Substitutions in a minibinder against spinach ribosomal protein uS9c

Target, small ribosomal subunit protein uS9c from Spinacia oleracea: TSATAPVEVAETADLEKFVKSRLPGGFAAQTVIGTGRRKCAIARVVLQEGTGKFIINYRDAKEYLQGNPLWLQYVKTPLATLGYETNYDVFVKAHGGGLSGQAQAISLGVARALLKVSASHRAPLKQEGLLTRDSRIVERKKPGLKKARKAPQFSKR

Starting minibinder, 80 residues: MEELLRLMRELIEDLERIRRFMRDIREEMREVAEEDDPESPNTRRFMALLRRILRQHQRRHEIVMEAMVLVHQAIMRAMQ

This is the structural model for those sequences.
């Protein structure tokens, strides 16, 4: 609100205090965005610091995903992996494909937004496979698959 | 003097981060305008959200620029 120091700041400590008082939430309190795509589904994700809200197409995520606990877990997994599930509010515009495809696109978009918060997030997200477009497409670690970098045939669907 | 130079370096780094985020937001707005259904109310609401976020970063950019002027003036006084 108001500054406690006049424009003519006499001391270095007073100047630093004055500057920090003008930037509520600090320099790191910024909104980041990421987009995830899965087949025909597109999810545009906005992350900002908050209390754990998860809004999809202006509806609560549980309502949007029809209470499906698997899809709810899936969209929240990137935040849970880093321990940020209650630290961020998530706003998503999703369209195209079905709800399962959208849930996968949302998970990818959240992971990509988290990379913009800090590059140190890349390794945990990549290790858990959260930066790939489709787990059926991601190579299995088992021997015998012929297309290590290509989507395997959709044998489960 | 060392503290003033440290503070200036921190401000410069934050300014660069803000500029990167603003660039990302503008690119997302361009993609929404090109790829999403303009007749969908969700598209209009999301574009409005992006505009609000962009304005927030623009405001922070102004604040950081103002702070850099003040710190620069303090550095110049300390050099005299």
């Amino acid at each position: 609100t108001s500054a406690t120091a006049p424009v003519e700041v006499a001391e270095t400590a007073d100047l630093e205090k004055f500057v920090k008082s003008r930037l509520p939430g600090g320099f790191a309190a910024q909104t980041v965005i990421g987009t995830g795509r899965r087949k025909c589904a597109i999810a545009r994700v906005v992350l900002q610091e908050g209390t754990g809200k998860f809004i999809i197409n202006y509806r609560d995520a549980k309502e949007y995903l029809q209470g499906n606990p698997l899809w709810l877990q899936y969209v929240k997994t990137p935040l849970a992996t880093l321990g940020y599930e209650t630290n961020y509010d998530v706003f998503v515009k999703a369209h195209g494909g079905g709800l399962s495809g959208q849930a996968q696109a949302i998970s990818l978009g959240v992971a990509r937004a988290l990379l913009k918060v800090s590059a140190s997030h890349r390794a945990p997200l990549k290790q858990e496979g959260l930066l790939t477009r489709d787990s059926r497409i991601v190579e299995r670690k088992k021997p015998g698959l012929k297309k290590a970098r290509k989507a395997p045939q959709f044998s489960k669907r | 003097m060392e503290e003033l130079l440290r503070l200036m370096r921190e401000l410069i780094e934050d300014l660069e981060r803000i500029r990167r985020f603003m660039r990302d937001i503008r690119e997302e707005m361009r993609e929404v305008a090109e790829e999403d259904d303009p007749e969908s109310p969700n598209t209009r609401r999301f574009m409005a959200l992006l505009r609000r976020i962009l304005r927030q970063h623009q405001r922070r950019h102004e604040i950081v620029m103002e702070a850099m002027v003040l710190v620069h003036q303090a550095i110049m006084r300390a050099m005299q």

The site runs from a target helix bearing L15, E16, V19 and R22, across a loop containing L23, F27 and Q30, to a sheet where I33 and V46 lie near the basic R37, R44 and K93. The binder lays two helices along this surface. Below, residues belong to the binder unless marked as the target's, and each mutant is compared with the template, the best design so far. All structures and binding outcomes here come from computation, not measurement.

1. E10Q+A67N leaves predicted binding unchanged. In helix 1, Q10 removes a negative charge near target E16. In helix 2, N67 keeps alanine's contact with target V19 and adds hydrogen bonds to that residue's backbone and to target R22. These apparent gains bring no net benefit, and the starting design remains the template.

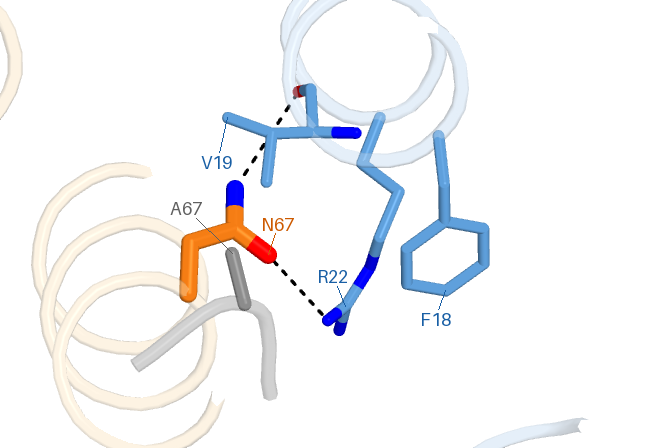
A67N beside target F18, V19 and R22, with the old side chain gray, the new one orange and target residues blue. Here and below, any dashes link polar atoms that lie close in one sampled model; the description keeps to bonds found in a majority of the models.

2. E3R+I25V is superior by the score and becomes the template. E3, early in helix 1, sits close to target E16, whereas R3 rests against target T12. Farther along, V25 touches target I33 as isoleucine does. Relief of charge repulsion is a plausible cause, although neither substitution is tested alone.

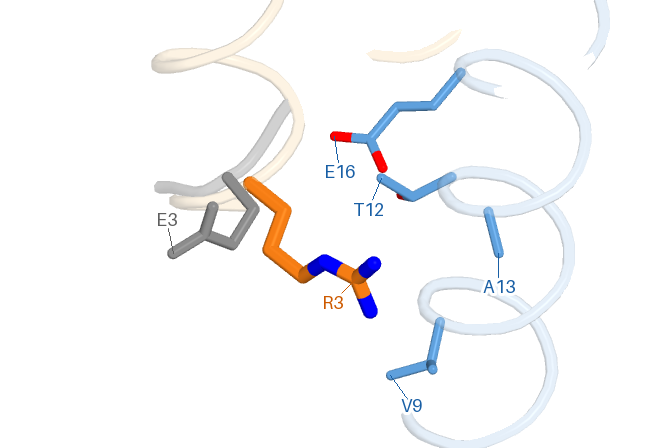
E3R with target V9, T12, A13 and E16.

3. M1Q+V32L+D36E reduces predicted binding and is dropped. Q1 retains the backbone hydrogen bond to target E8, and L32 still meets target R44. In the loop between the helices, E36 preserves the salt bridges to target R44 and K93 and adds packing against target H95. The contacts offer no clear explanation for the loss.

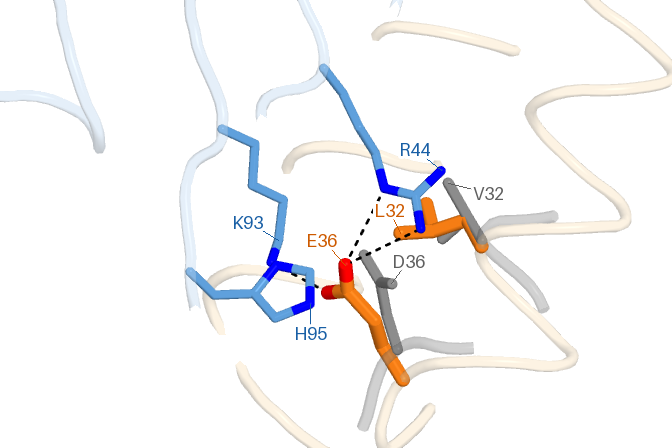
V32L+D36E with target R44, K93 and H95.

4. The calculation favors D14S+F21R+E31D, which becomes the template. All three lie in helix 1. F21 lies against target F27, Q30, V32 and K116; R21 stays on target V32 and hydrogen-bonds to target Q30 and the target K116 backbone. Arginine's long stem and polar tip may suit this mixed surface better. The gain comes even though S14 only grazes target F27 and D31 gives up salt bridges to target R37 and R44.

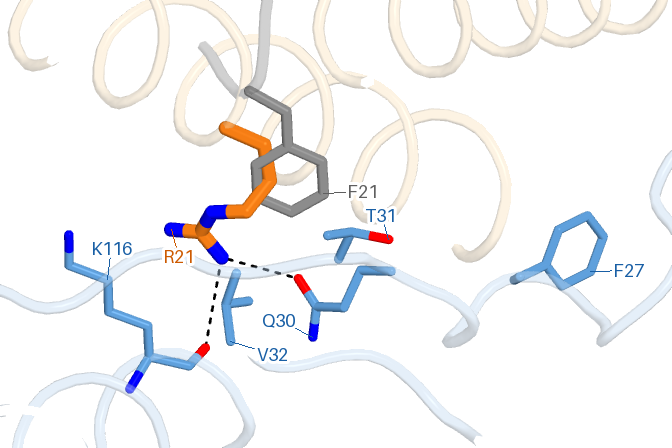
F21R among target F27, Q30, T31, V32 and K116.

5. E10Q+I18T+I53V has a slightly positive predicted effect and is carried forward. Q10 removes the like charge near target E16, and T18 hydrogen-bonds to target Q30, where isoleucine has no stable partner. In helix 2, V53 keeps target T31 but no longer reaches target V46. The polar substitutions may help, though E10Q also appears in the neutral mutant 1.

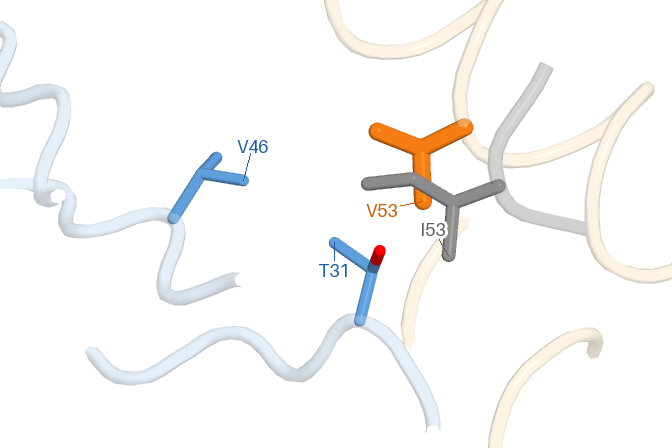
I53V with target T31 and V46.

6. With L7V+L11W+T18D, predicted binding is unchanged and the template stays. The smaller V7 loses target L15 and F27, while W11 spreads from target F27 onto target L15, E16 and V19. D18 preserves the hydrogen bond to target Q30. The large ring may simply make up for what its neighbor loses.

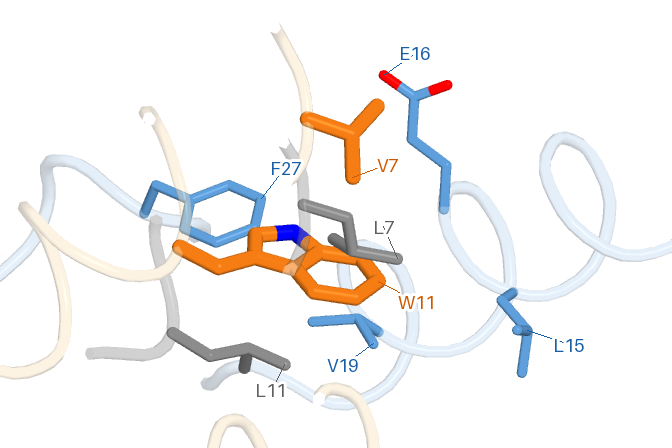
L7V+L11W against target L15, E16, V19 and F27.

7. R3S+T18L+R60T is level with the template by the score and is not kept. S3 loses the salt bridge that R3 now makes to target E16, and L18 trades the hydrogen bond to target Q30 for packing. In helix 2, T60 abandons arginine's hydrogen bonds to the backbone of target G26, F27 and A29. Why this costs so little is unclear, though a salt bridge from R6 to target E16 may compensate.

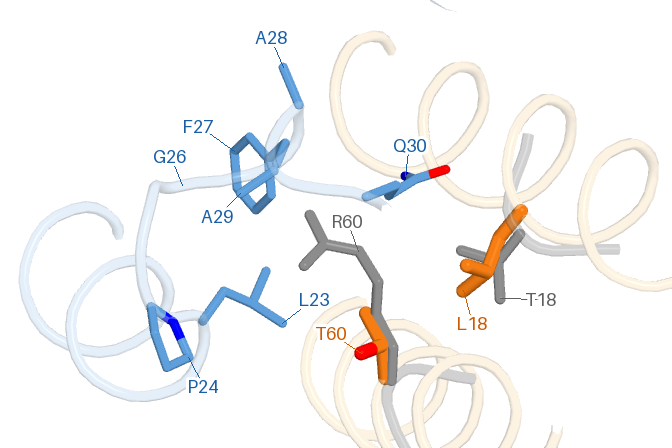
T18L+R60T beside target L23, P24 and G26 through Q30.

8. The predicted effect of E27Q+D31N is neutral, so the template stands. Position 27 has no persistent partner as either acid or amide, and position 31 only brushes target R44. These helix 1 charges appear to matter little.

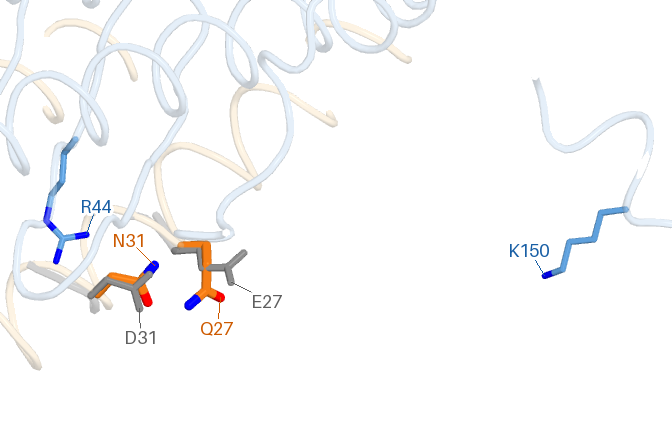
E27Q+D31N with target R44 and K150.

9. S14D+N42D+H72R is disfavored by the calculation and set aside. D14 hydrogen-bonds to target Q30 in place of serine's bond to the target F27 backbone. In helix 2, D42 settles against target Y58, which asparagine only skims, and position 72 stays off the interface. R45 also loses its backbone hydrogen bond to target Y58, so a disturbance around position 42 may contribute.

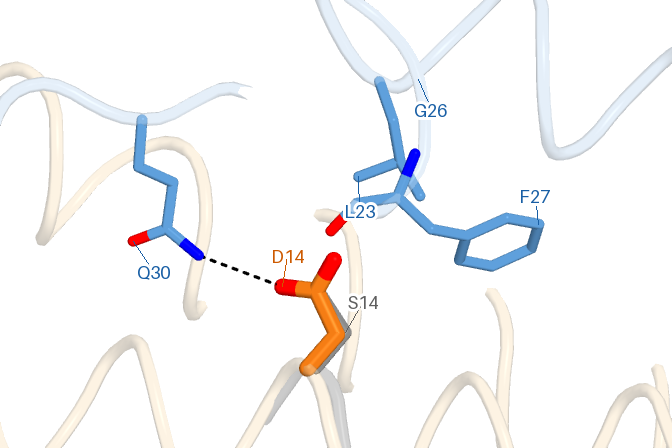
S14D with target L23, G26, F27 and Q30.

10. R45M+I63W makes no appreciable difference to predicted binding and is not adopted. M45 keeps both the packing and the backbone hydrogen bond with target Y58, neither of which requires a charge. Farther along helix 2, W63 covers target R22 and L23 as isoleucine does and adds a hydrogen bond to the target R22 backbone. Its neighbor V64 loses target L23, perhaps offsetting that gain.

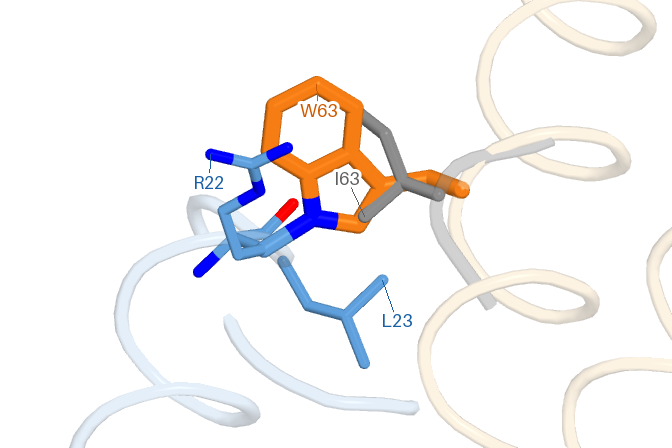
I63W against target R22 and L23.

11. T18Q+D36Y+F46S is far inferior by the score and is discarded. The binder can no longer be placed reliably, so its new contacts cannot be read. In the template, T18 bonds to target Q30, D36 pairs with target R44 and K93, and F46 in helix 2 lies against target R44, V46 and K93. Removing both an acid and an aromatic ring from one patch is the likely cause, but their shares cannot be separated.

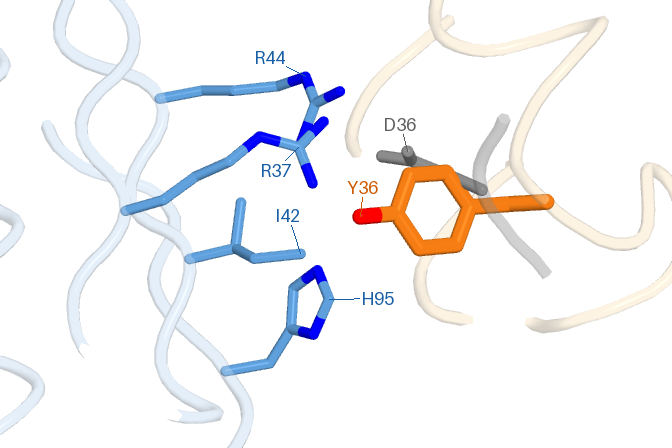
D36Y near target R37, I42, R44 and H95, with the old binder laid onto the new pose.

12. Predicted binding is reduced for M1K+F46Y+V64F, and the template is retained. K1 loses the backbone hydrogen bond to target E8. Y46 reproduces phenylalanine's contacts, while F64 in helix 2 keeps target L23 and also reaches target F27. Elsewhere, S14 and E28 lose hydrogen bonds to target F27 and T35, respectively, so the added bulk may disturb the fit.

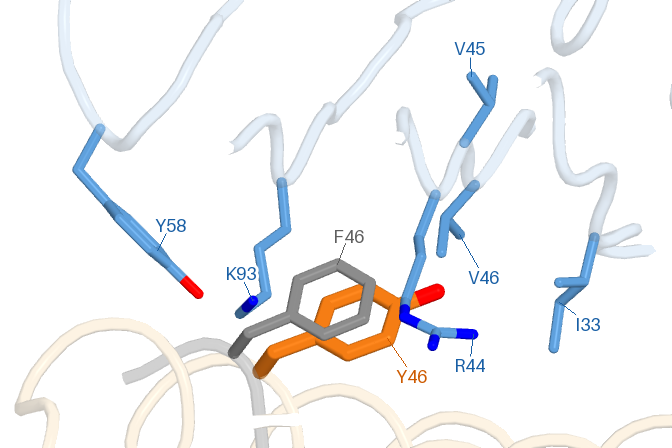
F46Y among target I33, R44, V46, Y58 and K93.

13. The calculation is indifferent to S14D+V25T+P41E, which is not carried forward. D14 again switches its hydrogen bond to target Q30, here also leaning on target F27. T25 meets target I33 more fully than valine, and position 41 remains without a partner. Aspartate at 14 is tolerated in this company, which cautions against blaming it alone for mutant 9.

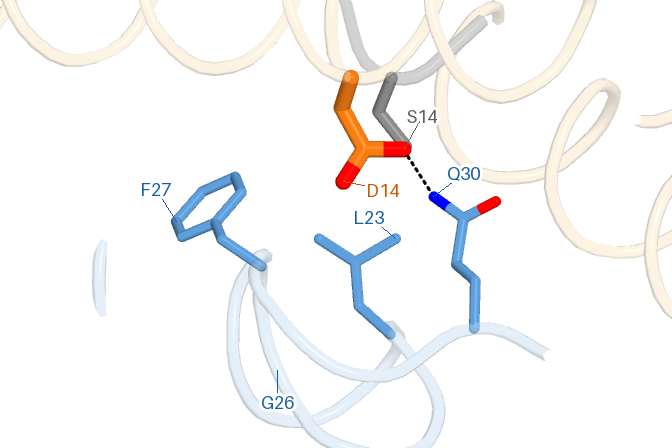
S14D beside target L23, G26, F27 and Q30.

14. D36E+L49M+E66Q has a negative predicted effect and is dropped. E36 keeps the salt bridges to target R44 and K93 and presses on target H95. In helix 2, M49 retains target V46 and F91, and Q66 turns a glancing contact with target R22 into a hydrogen bond. D36E is shared with mutant 3, suggesting that the longer acid fits less well, although it is not isolated in either.

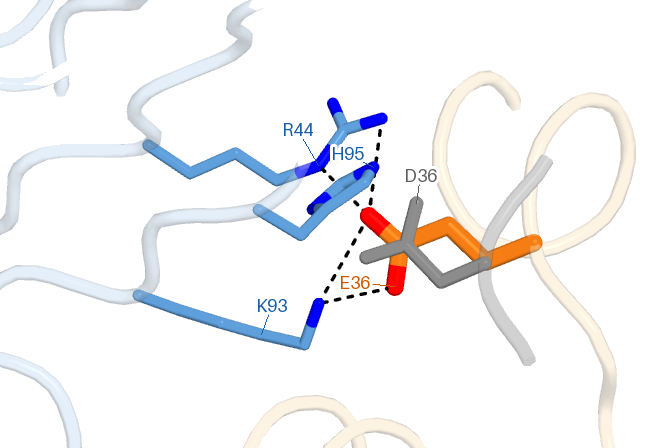
D36E with target R44, K93 and H95.

15. M1H+L70S leaves predicted binding about where it is, and the template stays. H1 loses the backbone hydrogen bond to target E8, and S70, late in helix 2, gives up leucine's contact with target F18. Both contacts seem dispensable, although R77 now touches target E8 and may compensate.

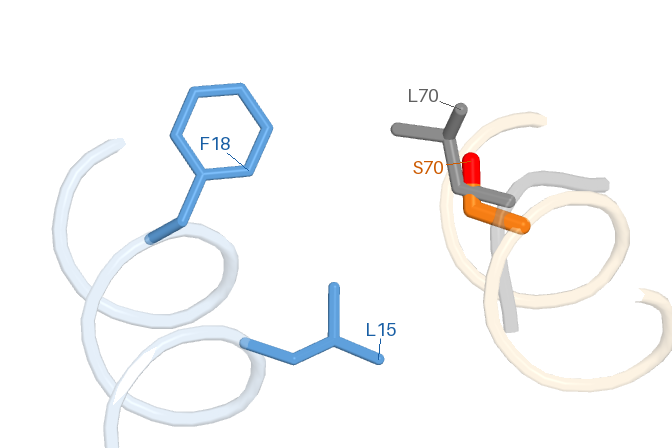
L70S with target L15 and F18.

16. E35Y+R60I is inferior by the score and is not kept. At the end of helix 1, Y35 exchanges salt bridges to target R37 and R44 for contact with target F154. I60 touches target F27 and A28 but cannot make arginine's hydrogen bonds to that loop, and the binder shifts on the target. Since mutant 7 tolerates losing R60, suspicion falls on the lost acid or on isoleucine in particular.

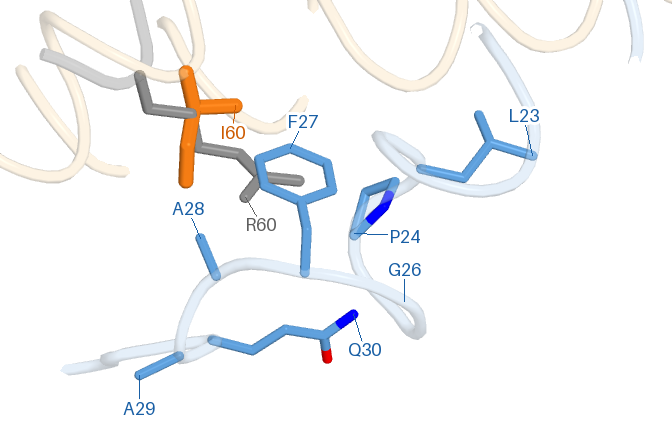
R60I beside target L23, P24 and G26 through Q30.

The best design overall is mutant 5, which carries E3R+E10Q+D14S+I18T+F21R+I25V+E31D+I53V. Its predicted binding is greatly improved over the start, and its interface is modelled with confidence.

Final sequence: MERLLRLMRQLIESLERTRRRMRDVREEMRDVAEEDDPESPNTRRFMALLRRVLRQHQRRHEIVMEAMVLVHQAIMRAMQ

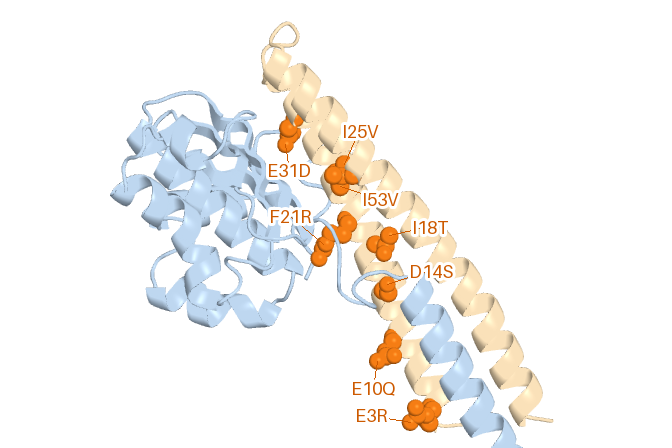
The final complex, with the target pale blue, the binder pale orange and side chains that differ from the start as orange spheres.

On the target's basic sheet, the predictions favor acids beside a hydrophobic patch. E28, E35 and D36 surround target R44, with further salt bridges to target R37 and K93, while F46 and L49 cover target V46. Mutants that replace E35, D36 or F46 are all disfavored, even with conservative replacements, though each carries other substitutions too.

On the target's helix and loop, the predictions favor nonpolar packing from L7, L11, I63 and V64, bordered by non-acidic residues at 3 and 10 near target E16, small polar residues at 14 and 18, and arginine at 21. These preferences come from grouped substitutions, and positions 14 and 18 accept alternatives. R60 bonds to the target loop's backbone, yet threonine is tolerated there in one combination. Larger aromatics at 11, 63 or 64 bring no predicted gain in the mutants tried. Above all, the predictions advise against removing the acid at 36 and the ring at 46 together.